Researcher: This site on a cupin domain protein from Legionella israelensis combines an exposed strand edge, whose backbone needs hydrogen-bond partners, with greasy side chains bordered by charges. How does an 81-residue minibinder satisfy both?

The target is: MRILNYFEVLKEKEQFPQGKTNINILKLFEQLPEAAFACGYLSPAGKQRKHWHKTGMDIFIIKEGEGILHTADVDKMSETASNFENHSVKAGDIYYIGTYQVHALENSSDIPLIWLNIAPISHGQSDIFFI

The starting binder is: GEEMKEFLEELAEDMLELMEEFMEDSPDLVDNEEEREKFLKKMKKKFPFAKVYMRVEEFEDDDDDDEGVLLQIYLEIPFSQ

Backbone model:
């Protein structure tokens, strides 16, 4: 799992004109036949249900707050989850979720956790699997 | 393409504006169904090319005095004809 923080990337960007920030966001949009943009608000003590997708990818941008990103791997043959991990997230973090990857945000802090999410429309409909 | 890139950049600016409005209004939106309806109507006018909807989920925590809330607003945009 790779998590970037754009405040830290901006500090380095003047020394790395090649754009270590992920310029592929625009290329990702070009490959999506349709997209859902979502803004999420998760109150203190809030948790998303753990889920995964078979196609496409999710982009998450944390705007405010801090919390825990839960991840796991899903075996393509058995469709069972393993290798559960917890990652700290905070304002400015950007990350991607690929196929067969469990993910869910949890707000373990006393302030709201707020984010932007970009994904294919199907990820909220037919291509979503809960564990 | 160059036209697709320009569209995505304008869309990204609109999404950042949506996020700022959502953040500013979210304390009211969490607790007030009428404010959620007003916000949703405003967003549907702003993004007529999209399907716009909200989801609200409530959670119990261990002491029953606090409820966790997940509030989301979605804009679904078909890029293909």
């Amino acid at each position: 799992m790779r998590i970037l923080n754009y405040f830290e990337v901006l500090k380095e960007k003047e020394q790395f004109p090649q754009g270590k920030t992920n310029i592929n966001i625009l290329k990702l949009f070009e490959q999506l036949p349709e997209a859902a943009f979502a803004c999420g608000y998760l109150s203190p003590a809030g948790k998303q249900r753990k889920h995964w997708h078979k196609t496409g990818m999710d982009i998450f941008i944390i705007k405010e707050g801090e919390g825990i990103l839960h991840t796991a791997d899903v075996d393509k043959m058995s469709e069972t989850a393993s290798n559960f991990e917890n990652h700290s997230v905070k304002a400015g973090d950007i990350y991607y979720i690929g196929t067969y990857q469990v993910h869910a945000l949890e707000n373990s802090s006393d302030i709201p956790l707020i984010w932007l999410n970009i994904a294919p429309i199907s990820h909220g409909q037919s291509d979503i699997f809960f564990i | 393409g160059e036209e697709m890139k320009e569209f995505l950049e304008e869309l990204a600016e609109d999404m950042l504006e949506l996020m700022e409005e959502f953040m500013e209004d979210s304390p009211d939106l969490v607790d007030n169904e009428e404010e959620r309806e007003k916000f949703l109507k405003k967003m549907k006018k702003k993004f007529p090319f999209a399907k716009v909807y909200m989801r609200v989920e409530e959670f119990e925590d261990d002491d029953d005095d606090d409820e966790g809330v997940l509030l989301q607003i979605y804009l679904e945009i078909p890029f293909s004809q």

Modeller: Its second strand pairs with the target's backbone from P33 to S43, while its first helix covers target F37, C39 and Y41. All structures and binding outcomes here are computed, not measured. Each round is compared with the reference, the best design so far.

Researcher: Binder I73 pairs with and packs against target C39. Is I73→W predicted to bind worse?

Modeller: No, it is equivalent. Tryptophan keeps both interactions, while nearby contacts shift. The backbone pairing seems to tolerate the bulk.

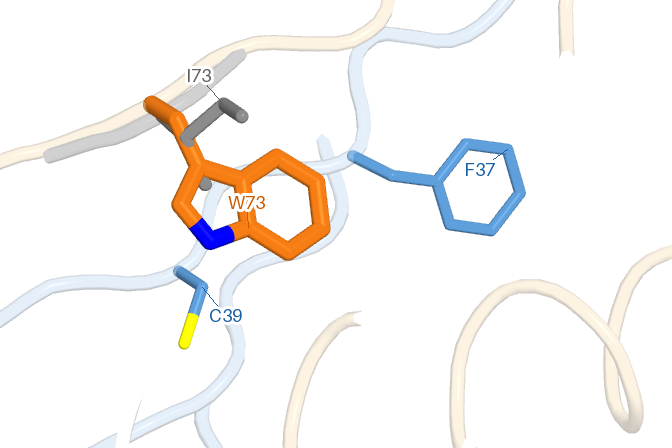
I73→W near target F37 and C39, with the old side chain gray, the new orange and target residues blue. Each close-up shows one of several predicted models, with close polar atoms joined by dashes; only those that persist from model to model count as bonds in the text.

Researcher: Binder M23 touches target K63, E64 and I114, and binder E76 touches target I121. True or false: M23→E/E76→W would outperform the reference.

Modeller: False, it is predicted to underperform, with no reliable pose. Glutamate near target E64 may be repelled, or tryptophan may not fit; their effects cannot be separated.

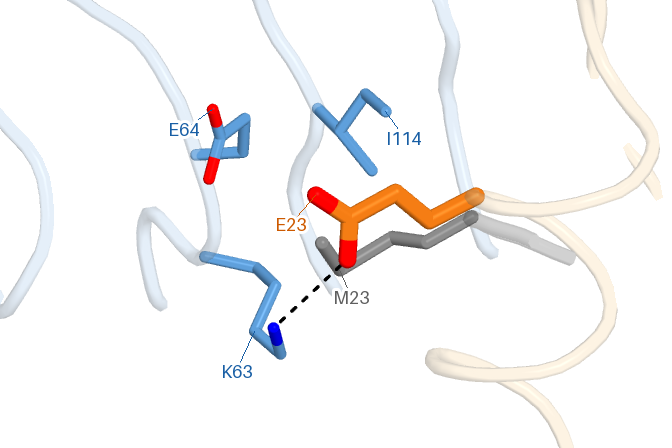
M23→E near target K63, E64 and I114.

Researcher: Binder R55, on the first strand, hydrogen-bonds to target G124's backbone. Is binding better after R55→Q, or not?

Modeller: Not better; predicted binding is unchanged. Glutamine finds no lasting contact, suggesting that bond contributes little.

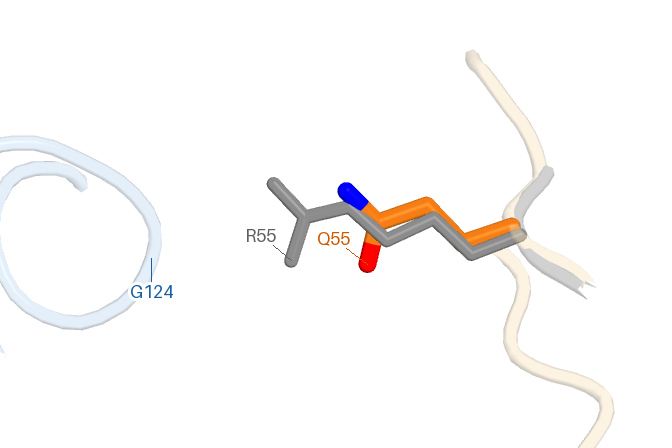
R55→Q near target G124.

Researcher: Binder L8, in the first helix, rests against target L26, F29 and E30. Would ordering L8→R give me a better binder?

Modeller: Yes, a better one by prediction, and it becomes the reference. Arginine still touches F29 and E30 and hydrogen-bonds to the backbone of F29 and L32. It probably caps the end of this target helix, where free carbonyls welcome a positive donor. Binder E20 also gains a salt bridge with target K63.

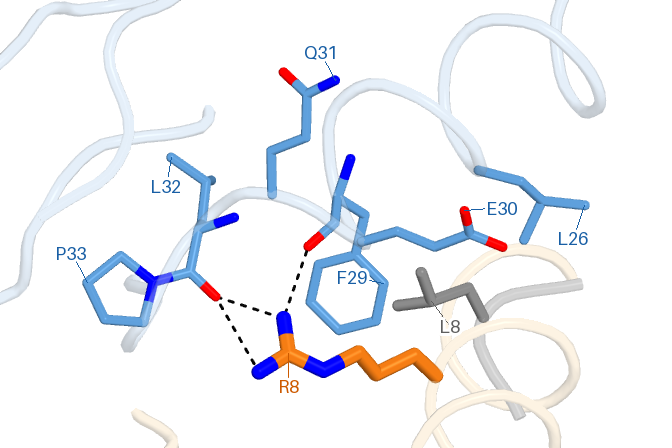
L8→R beside target L26 and F29 through P33.

Researcher: Is M23→T, replacing the helix methionine against target K63, E64 and I114, predicted to bind worse?

Modeller: No, far better, so it joins R8 in the reference. Threonine keeps K63 and I114 but leaves E64. A smaller side chain may let the helix settle, though the contacts hardly explain so large a gain.

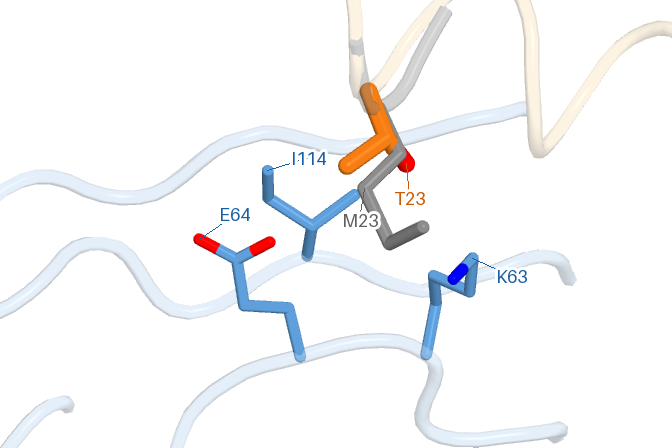
M23→T near target K63, E64 and I114.

Researcher: Binder F22 covers target C39, G40, Y41 and I114, and binder loop residue F79 covers target P33, E34 and A35. True or false: F22→E/F79→R would outperform the reference.

Modeller: False, it is predicted to fall far short, and no convincing pose emerges. Putting charges on these largely nonpolar patches is probably costly, though either substitution could be responsible.

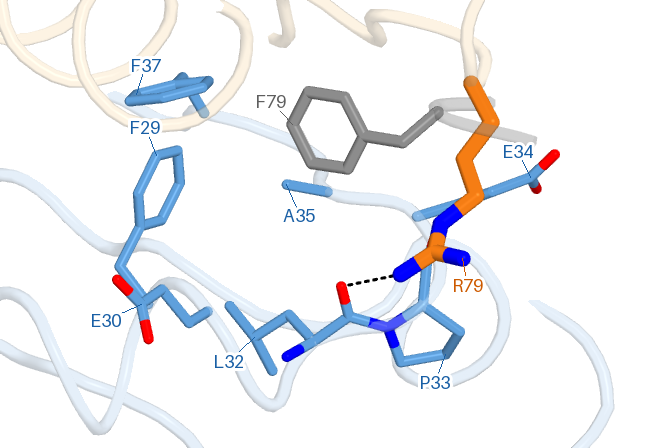
F79→R near target F29, E30, L32 through A35, and F37.

Researcher: Binder R8 now hydrogen-bonds to the backbone of target F29, E30 and L32. Is binding better after R8→K, or not?

Modeller: Not better; the prediction is level, so arginine stays. Lysine bonds to the E30 and L32 backbone and packs against F29. Either long, positive donor apparently serves.

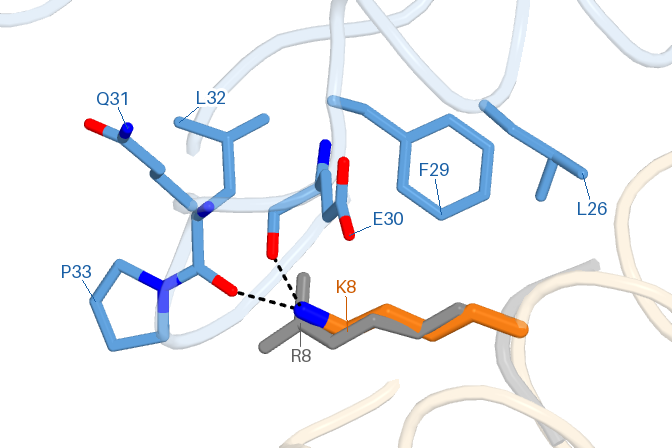
R8→K beside target L26 and F29 through P33.

Researcher: Would ordering R8→I, at that same backbone-bonding position, give me a better binder?

Modeller: No, the predicted binder is far worse. Isoleucine touches target L26 and F29, but its side chain cannot donate hydrogen bonds. Leucine also trailed arginine, so polar capping seems worth more here than greasy contact.

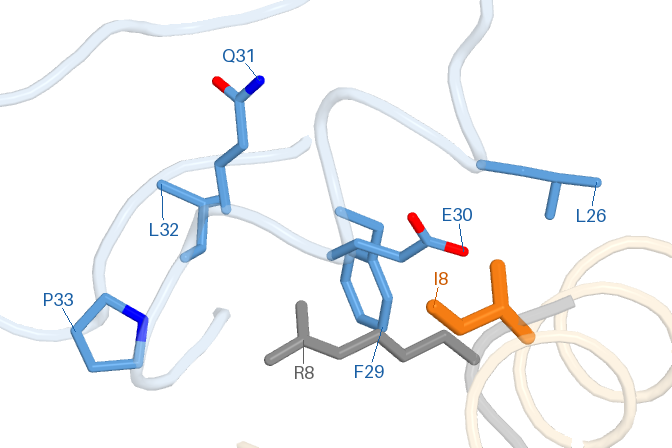
R8→I beside target L26 and F29 through P33.

Researcher: Binder Y74 lies against target A38, and F79 against target P33 to A35. Is Y74→M/F79→M predicted to bind worse?

Modeller: No, about the same. M74 keeps A38, while M79 touches P33 and E34 and bonds to P33 through its backbone. Neither position appears to require a ring.

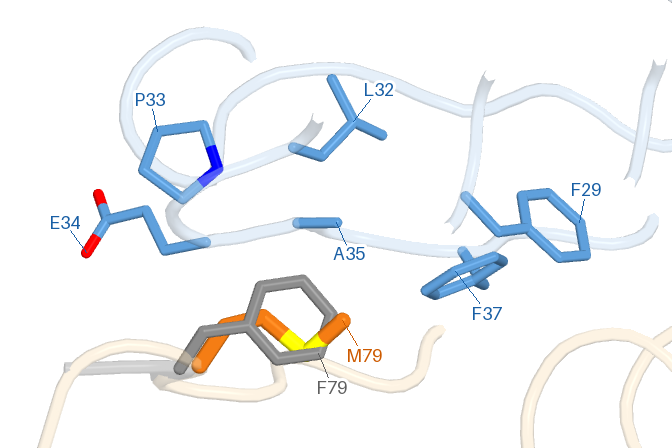
F79→M near target F29, L32 through A35, and F37.

Researcher: Binder Q72 grazes target C39, G40, Q48 and W115, and I73 pairs with and packs against C39. True or false: Q72→K/I73→Q would outperform the reference.

Modeller: False, predicted binding is far worse, with no dependable pose. Since tryptophan is tolerated at 73, losing nonpolar character there is a plausible cause, but the new lysine could equally be responsible.

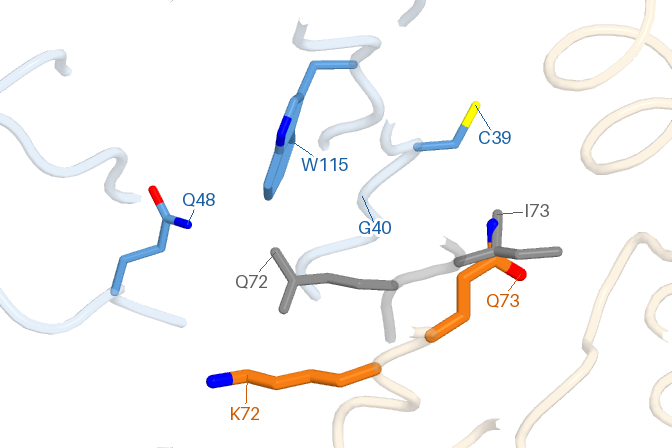
Q72→K/I73→Q overlaid on the reference pose, near target C39, G40, Q48 and W115.

Researcher: Binder E76, on the pairing strand, leans on target I121. Is binding better after E76→V, or not?

Modeller: Not better; it is predicted to be far worse. Valine still touches I121, so the contacts leave the loss unexplained. Glutamate's polarity may matter, which would also fit the earlier decline involving tryptophan here.

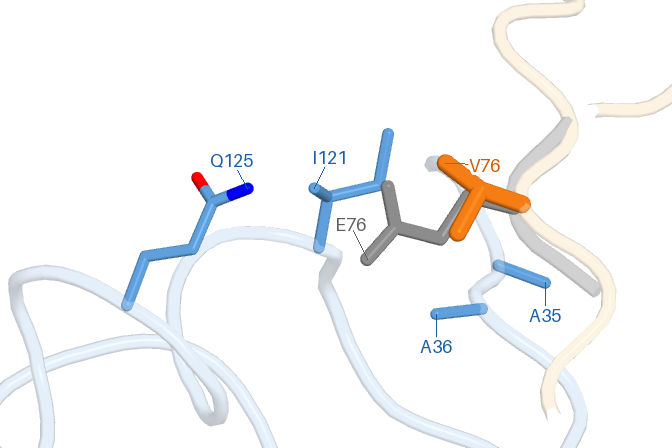
E76→V near target A35, A36, I121 and Q125.

Researcher: Binder L16, in the first helix, only brushes target T21 and L116. Would ordering L16→W give me a better binder?

Modeller: No, an equivalent one by prediction. Tryptophan reaches target Y6, N22, L26 and I61, but the cost of fitting its ring may offset the added contact.

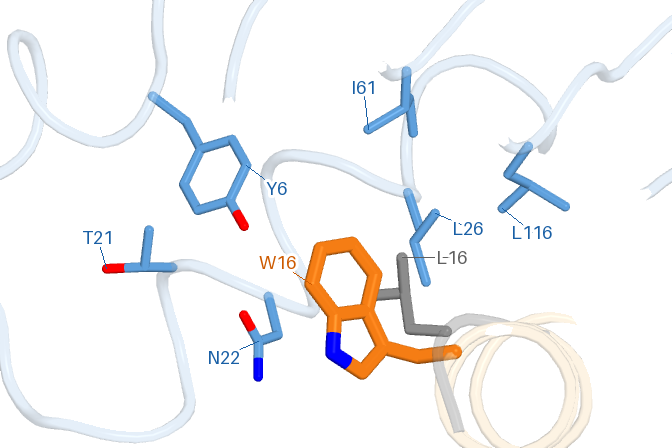
L16→W among target Y6, T21, N22, L26, I61 and L116.

Researcher: Binder S26 touches target Y41, and binder P78 skims target E34 and I121. Is S26→N/P78→H predicted to bind worse?

Modeller: Yes, worse. Histidine packs against E34 and I121, but asparagine holds no steady contact. Losing serine's close fit or proline's rigidity could account for it.

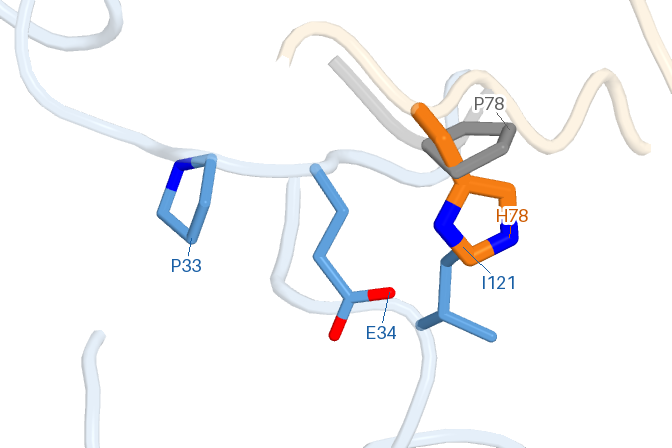
P78→H near target P33, E34 and I121.

Researcher: Binder V69 bonds through its backbone to target S43, while binder I77 pairs with target A35 and packs against F37. True or false: V69→I/I77→Y would outperform the reference.

Modeller: False, it is expected to underperform. I69 keeps S43 and adds Y41; Y77 keeps F37 but loses the A35 backbone bond. Tyrosine may disturb the pairing, though neither substitution is tested alone.

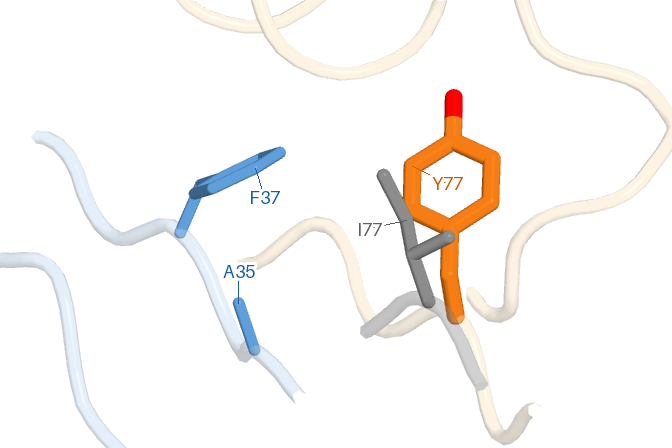
I77→Y near target A35 and F37.

Researcher: Binder L75 pairs its backbone with target F37. Is binding better after L75→A, or not?

Modeller: Not better; the prediction is worse. The backbone bond survives, but binder M19 loses touch with target C39. Leucine may support the packing between the binder's helix and strand.

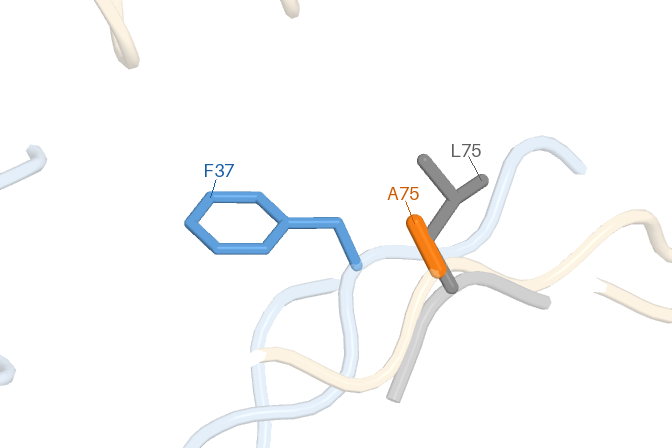
L75→A near target F37.

Researcher: Binder M19 contacts target C39, K63 and L116, and Y74 contacts target A38. Would ordering M19→L/Y74→I give me a better binder?

Modeller: Yes, a better one by prediction, and both enter the reference. L19 keeps the same partners, while I74 only grazes target A36, F37 and A38. Leucine is less flexible than methionine and isoleucine suits strands, so either may steady the binding shape.

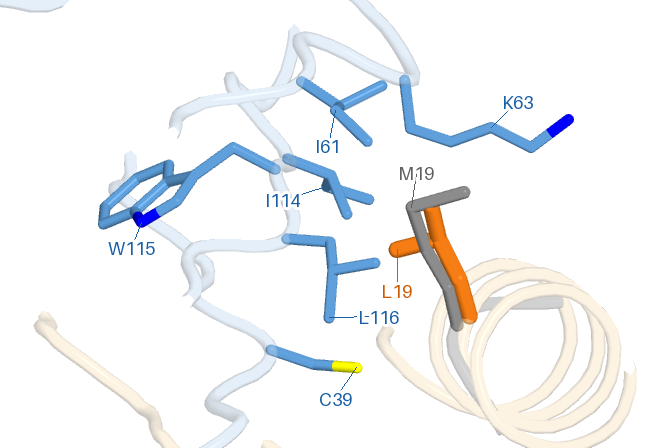
M19→L among target C39, I61, K63, I114, W115 and L116.

Researcher: Which design is best overall?

Modeller: The one carrying L8→R/M19→L/M23→T/Y74→I, predicted to bind far better than the start, with a confidently modelled interface.

Its sequence is: GEEMKEFREELAEDMLELLEEFTEDSPDLVDNEEEREKFLKKMKKKFPFAKVYMRVEEFEDDDDDDEGVLLQIILEIPFSQ

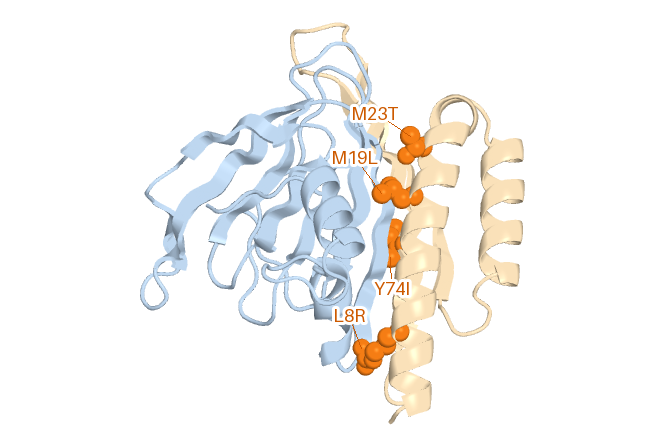
The final complex, with the target pale blue, the binder pale orange and substituted side chains as orange spheres.

Researcher: What does this target want from a binder?

Modeller: The predictions favor backbone pairing from binder positions 69, 71, 73, 75 and 77 to target S43, Y41, C39, F37 and A35. Alongside it, nonpolar binder L11, M15, L18, L19 and F22 cover target F37, C39 and Y41. Position 8 prefers arginine or lysine to cap the target helix, and 23 prefers threonine to methionine. Keep L75 and E76, and note that leucine at 19 and isoleucine at 74 are favored only as a pair.

The predictions argue against leucine or isoleucine at 8, alanine at 75 and valine at 76. Evidence from paired substitutions alone also cautions against charges at 22 and 79, lysine at 72 with glutamine at 73, and tyrosine at 77. Extra bulk at 16 or 73 brings no predicted gain.